# Side-chain replacements in an antibody Fv against an Archease domain-containing protein

The target was an Archease domain-containing protein from Streptosporangiales.

Target sequence: MVSSGYRAIPRAAGLVVEAWGDSREECLAEAVRAVVDSFAEIGDAVPDGSVEFALAVRDDDALLLTVLDEVIDQIQVEERVPVDVSIDEGTGIAMGEFEIRLATVPLEAVREVGALPEAVQPAGSWFRRESGVWRAHALIEV

Starting Fv, with VH and VL each numbered sequentially: VH: DVQLQESGPSLVKPSQTLSLTCSVTGDSKFSRKWSWIRKFPGNRLEYMGYVHRFGVAVYNPSLKSRISITRDTSKNQYYLDLNSVTTEDTATYYCANKGPRYWGQGTLVTVSA VL: DIVLTQSPATLSVTPGNSVSLSCRASQSIGNDLHWYQQKSHESPRLLIKYSNTPLSGIPSRFRGRGRGTRFRLSINSVETEDFGMYFCQQRSRTPFTFGGGTKLEIK

In silico complex, binder last:
């Protein structure tokens, strides 16, 4: 049993995200929180919207990259900030099918305290279970 | 601004594969995910799916067994393949960004023997 | 799939009068409802995002409202350039479905 958590490490031109948890969902939610907390203080904002995606991905690395890319799309294109993540794993055994739900608030409802994320880099990003703990690592351009 | 242009055949026979190309020019941060949308006779719009820049696609379940959306980043193009077409697939096909906000001009594809 | 029901199917109006178009969702979509206009021989044009936020350059006579399952697009003082098809779209859940459309035509 391991407490879930995240670490966001600012760099001159980017952000290194590390996250961990006891489940795929917990770890991915922490990775999303790391990205969001690097630039925003949510305060008392309450989600007033959500978006759900049905994804089929080859592996967990692709799951991480796709989810973070959708999060950045919400921030940059839709001007909304994801504040909660839910993952339901489908019954498809061979394909890794997932339903992802992002609960969001308007970007204008948060206090911006850092640079908005612009992209996730596939090189150097990974997501896997190690010794019973899910771990994620991602490189984010800001 | 981003410009999108569909290309491909205007006539396809039943049971064949409908293949279309979208060529993308211009630059926008809004242009990272690409979709296909079609408009049937009678003005019904159907969102067919979109593809991420990493090659992961999200498809309309009604088409999932027949559809493939892929991309070639080196050519700044993405593609629609729709297998086993019938006359019910006759429509104007648009390429667009994910939302969409930016649309191609559309290309009419008729499925007829 | 989330079904969007638009009404009326056709709306005949004299220029200068105001109209309201309806879109109803089969389940709550929050504010994730978007409005498009399509004139003859043109591609669709996004007018309003997130129920009530017009895109840059959209005339102020276009106003959107609604939340949950019931949404409306209002056009105050319809102009001749406004005639055409109007579609709502939800982006709350894939696939991002469209309504069946409302045709706005001259009376």

All structures and binding outcomes here were computed, not measured.

## Step 1: VL S92→N

VL S92→N was predicted to be roughly affinity-neutral. This CDR-L3 position formed a backbone-to-backbone hydrogen bond with target E52, which either side chain allowed. Asparagine added a bond to the backbone of target S50 without evident benefit, and the starting design remained the running best.

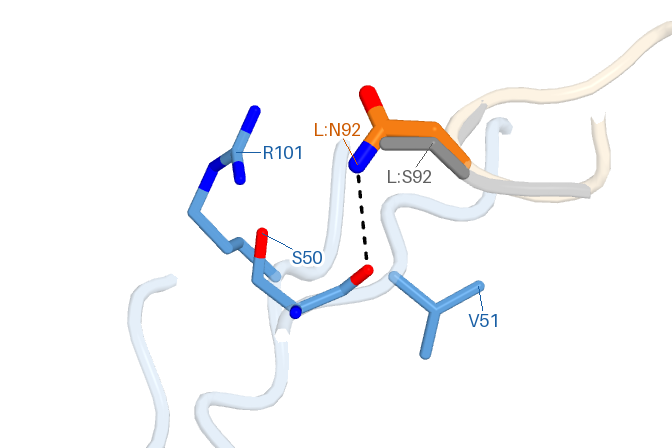
VL S92→N, with the old side chain gray, the new one orange, and target S50, V51 and R101 blue. Here and below, any dashes link polar atoms that lie close in one sampled model; the description keeps to bonds found in a majority of the models.

## Step 2: VH Y50→E and VL Y50→L

With VH Y50→E and VL Y50→L, predicted binding deteriorated sharply relative to the running best. VH Y50 had hydrogen-bonded to target E70, while VL Y50 had bonded to target E78 and lain against E78 and R80. The variant could not be placed reliably. Charge repulsion near target E70 or the loss of either ring could have been responsible.

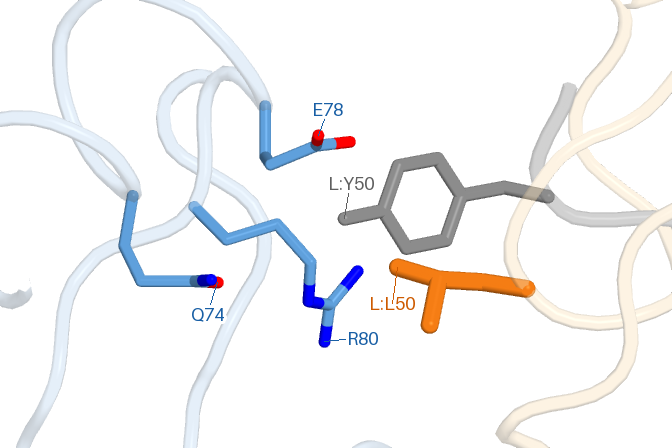
VL Y50→L beside target Q74, E78 and R80.

## Step 3: VH F54→K and VL Y50→N

VH F54→K and VL Y50→N rendered the modelled binder far less potent. VH F54, in CDR-H2, had rested on target L65, D69, V120 and P122, a largely nonpolar patch that probably suited a ring better than a charge. No dependable complex emerged, and the ring at VL 50 was also gone, so neither replacement could be blamed alone.

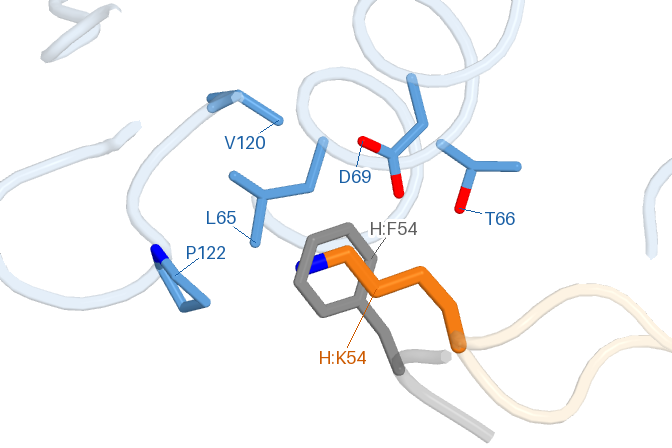
VH F54→K among target L65, D69, V120 and P122.

## Step 4: VH K98→Y

As a result of VH K98→Y, predicted affinity decreased. The CDR-H3 lysine had formed salt bridges with E70 and D73 on a target helix, whereas tyrosine only grazed target V51, E70, Q74 and E78. The ring apparently gave too little packing in return for the lost charge.

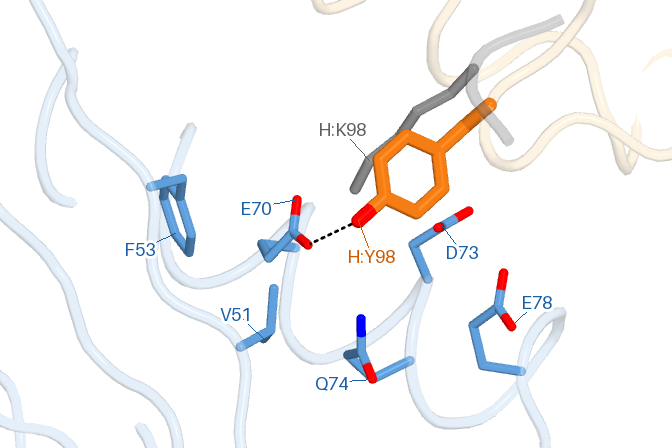
VH K98→Y near target V51, E70, D73, Q74 and E78.

## Step 5: VH V58→I

In the modelled complex, VH V58→I was about affinity-neutral, and it was not kept. Valine, in CDR-H2, had scarcely reached target A54 and L55; the larger isoleucine settled against target F53 and L55. Meanwhile, salt bridges to target D69 and D73 passed from VH K33 to VH R32, and VH R53 lost a hydrogen bond, so gains and losses may have cancelled.

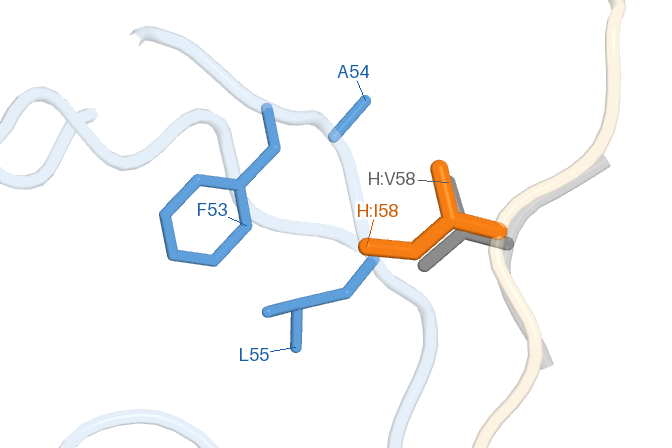
VH V58→I beside target F53, A54 and L55.

## Step 6: VH V56→F

With VH V56→F, computed binding deteriorated. This CDR-H2 valine had packed against target V57, whereas phenylalanine met target A62 instead. The ring may have been too bulky for the original spot.

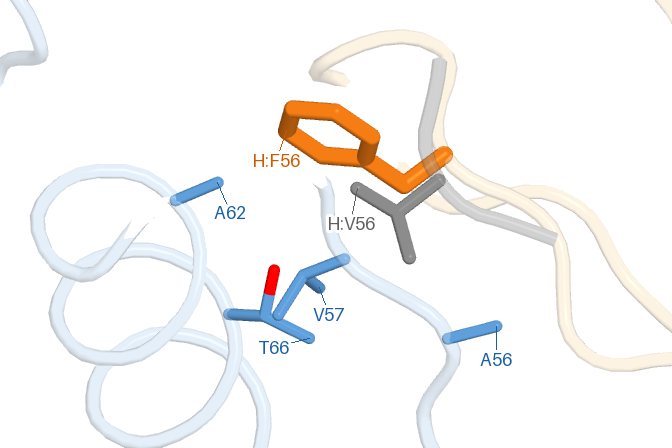
VH V56→F near target A56, V57, A62 and T66.

## Step 7: VH R53→E and VL Y50→W

VH R53→E and VL Y50→W were predicted to render the binder far more potent, and both entered the running best. Tryptophan, in CDR-L2, preserved the hydrogen bond to target E78 and the packing against target R80. VH R53 had bonded to the backbone of target V120, but glutamate found no lasting partner.

Elsewhere, VH R32 took over the salt bridge to target D69 from VH K33 and reached target I72. VH K98 lost both its bridges, so these were evidently dispensable here. A broader ring against arginine may have helped, as may the rearrangement along the helix, but neither replacement was tested alone.

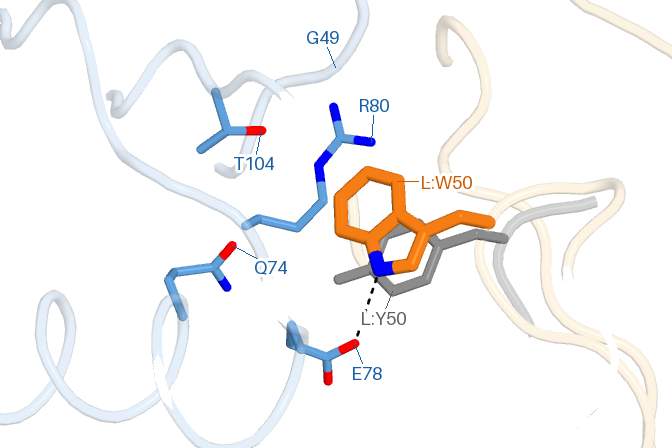
VL Y50→W beside target G49, Q74, E78 and R80.

## Step 8: VH K33→I

As a result of VH K33→I, predicted affinity fell steeply. The CDR-H1 lysine had bridged target E70 and D73; with isoleucine, the binder's placement became uncertain. A nonpolar side chain presumably left both carboxylates without their countercharge.

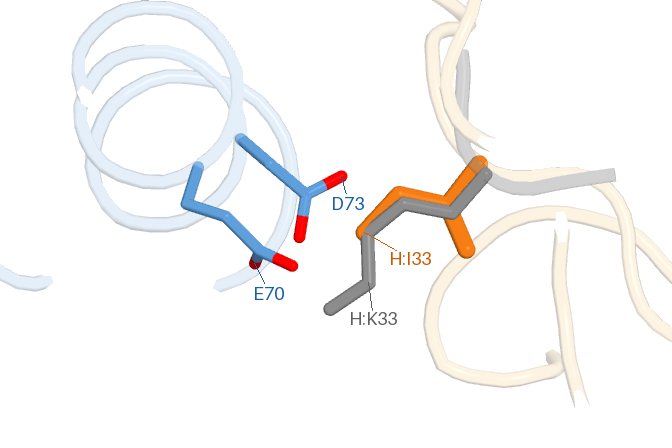
VH K33→I near target E70 and D73, with the variant laid onto the earlier design's pose.

## Step 9: VH H52→K

VH H52→K was a strongly affinity-reducing replacement in the prediction. Histidine, in CDR-H2, had packed against target T66, D69 and E70 and hydrogen-bonded to both acids. Lysine formed salt bridges to them but lost the packing, and VH Y50 lost its bond to target E70. Shape seemed to matter more here than complementary charge.

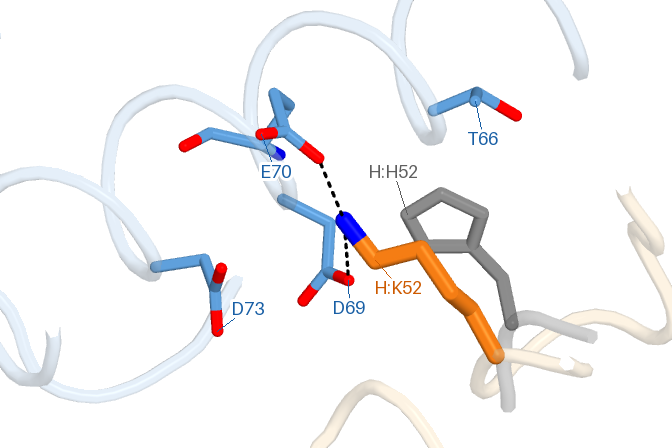
VH H52→K facing target T66, D69, E70 and D73.

## Step 10: VH F30→I

With VH F30→I, modelled binding weakened. In the running best, this CDR-H1 ring lay against target Q76 and E118; isoleucine only brushed target V77. The salt bridge from VH K29 to target E118 also disappeared, suggesting that the ring helped seat the loop.

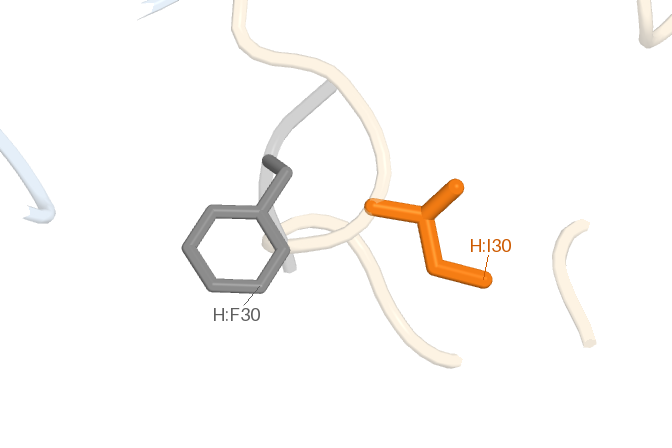
VH F30→I, with the old binder laid onto the new pose and no target residue close enough to draw.

## Step 11: VL N31→V

VL N31→V was predicted to make the binder more potent and was carried forward. Asparagine, in CDR-L1, had hydrogen-bonded to target D48; valine packed against that strand residue and paired with it backbone to backbone. Valine's preference for extended backbones may have encouraged this. VL D32, W50 and F96 also gained contacts, although VH R32 lost some.

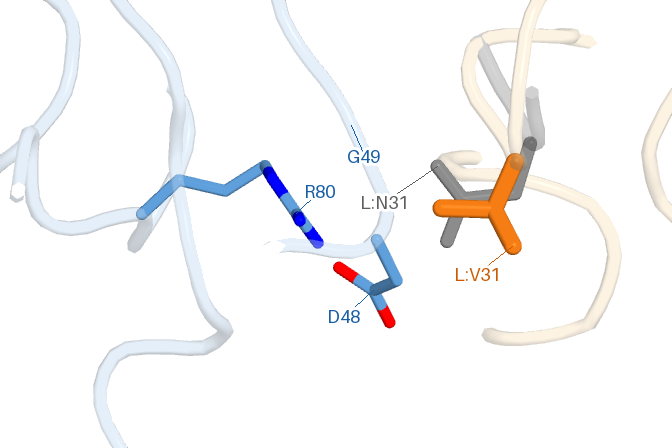
VL N31→V beside target D48, G49 and R80.

## Step 12: VH F30→V and VL F96→Y

After VH F30→V and VL F96→Y, computed affinity decreased. Valine still touched target Q76 but no longer E118, and tyrosine, in CDR-L3, lost phenylalanine's packing on target V51. Either the shorter reach or the hydroxyl added at a nonpolar contact could have explained the decline.

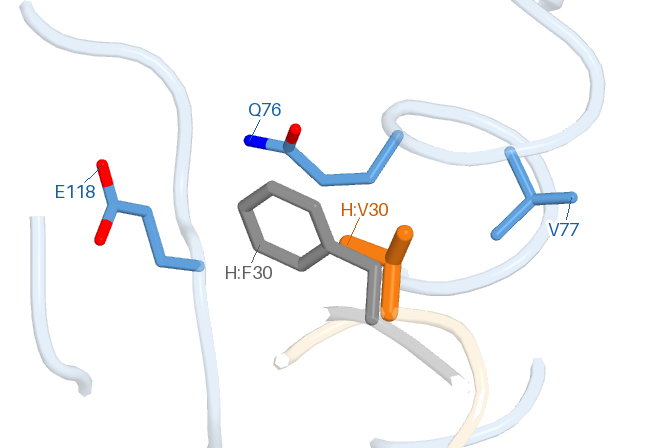
VH F30→V near target Q76, V77 and E118.

## Step 13: VH H52→Y

VH H52→Y was affinity-enhancing in the model and joined the running best. Tyrosine retained the packing on target T66 and E70 and the hydrogen bond to E70, gave up the bond to D69, and reached L55. VH Y50 lost its own bond to target E70. Unlike lysine, the larger polar ring extended histidine's packing, which plausibly accounted for the gain.

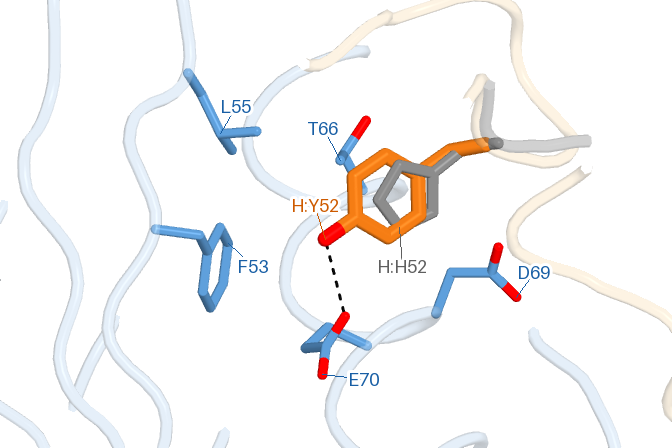
VH H52→Y among target L55, T66, D69 and E70.

## Step 14: VH Y52→M and VL G30→T

With VH Y52→M and VL G30→T, predicted binding deteriorated. Methionine lay against target D69 and E70 but lacked tyrosine's hydrogen bond and its contacts with target L55 and T66. Threonine bonded to the backbone of target D48, which glycine had hardly touched, while VL V31 lost its backbone bond there. Either site could have carried the cost.

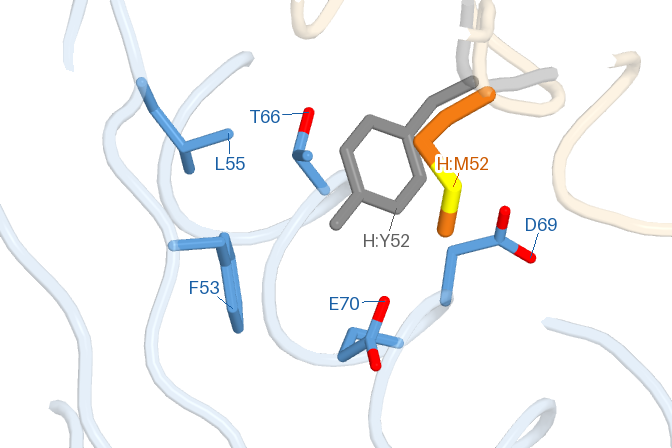
VH Y52→M among target L55, T66, D69 and E70.

## Step 15: VH K33→Y

VH K33→Y left the modelled binder less potent. Tyrosine hydrogen-bonded to target D69 and packed against D69 and D73, but could not reproduce lysine's salt bridges to E70 and D73. VH K98 picked those up, while VH E53 came near the like-charged target D69. As with isoleucine, the result suggested a preference for positive charge at VH 33.

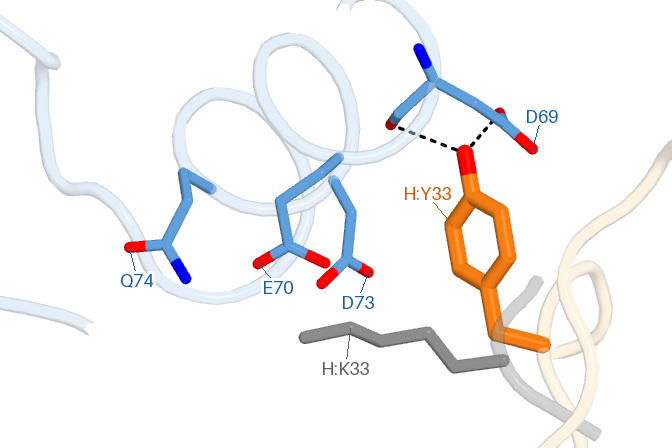
VH K33→Y facing target D69, E70, D73 and Q74.

## Step 16: VH S31→R and VL T94→S

As a result of VH S31→R and VL T94→S, predicted affinity decreased greatly. Arginine gave a previously unengaged CDR-H1 position packing and a hydrogen bond at target E118, and serine kept threonine's contacts with target E52 and F53. These local contacts did not explain the drop. It may have arisen nearby, where VH R32 lost its salt bridge to target D69 and VH E53 approached that acid.

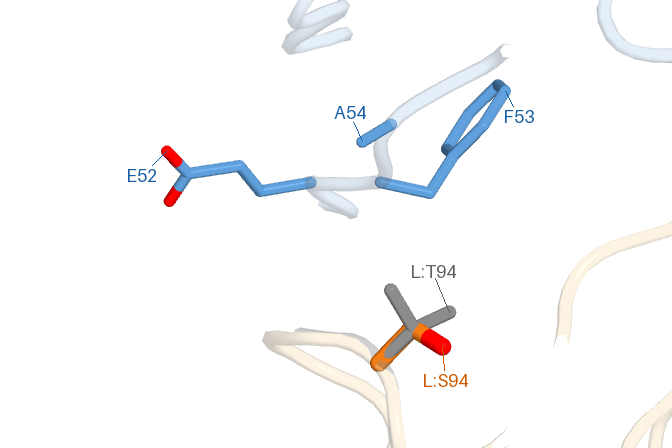
VL T94→S beside target E52, F53 and A54.

## The resulting design

The overall best came from step 13 and carried VH H52→Y, VH R53→E, VL N31→V and VL Y50→W. It was predicted to bind far better than the start, with a confidently modelled interface.

Final sequences: VH: DVQLQESGPSLVKPSQTLSLTCSVTGDSKFSRKWSWIRKFPGNRLEYMGYVYEFGVAVYNPSLKSRISITRDTSKNQYYLDLNSVTTEDTATYYCANKGPRYWGQGTLVTVSA VL: DIVLTQSPATLSVTPGNSVSLSCRASQSIGVDLHWYQQKSHESPRLLIKWSNTPLSGIPSRFRGRGRGTRFRLSINSVETEDFGMYFCQQRSRTPFTFGGGTKLEIK

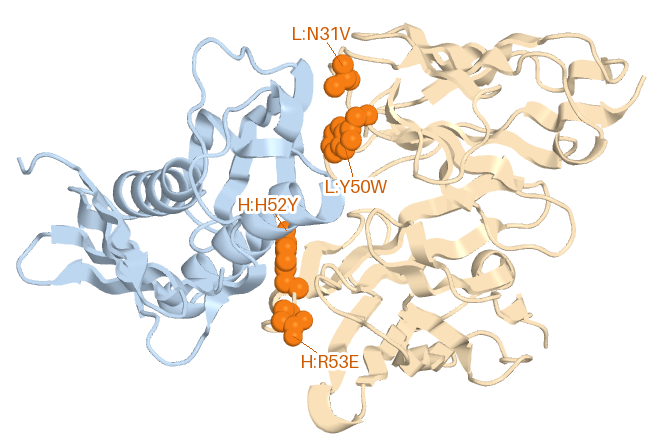
The whole final complex, with the target pale blue, the binder pale orange, and side chains that differ from the start as orange spheres.

## What the predictions favored

Along the target's acidic helix, the predictions favored lysine at VH 33 against E70 and D73, accompanied by VH R32 against D69. At VH 52 they preferred a hydrogen-bonding ring, with tyrosine the best tried. Phenylalanine at VH 30 and a small nonpolar residue at VH 56 were also favored, while VH F54 covered the patch around target L65, V120 and P122.

Along the target's strands, the favored design used valine at VL 31 against D48, backbone bonds from VL S92 and T94 to E52, and VL F96 against V51. Tryptophan at VL 50 met target E78 and R80, though its benefit was seen only together with VH E53.

The predictions argued against removing the charge at VH 33, lysine at VH 52, smaller branched residues at VH 30, and bulky rings at VH 56 or VH 98. Paired replacements also cautioned against stripping the rings from VH 50, VH 54 and VL 50, and against combining VH R31 with VL S94. Even on this acidic surface, extra positive charge did not ensure better predicted binding.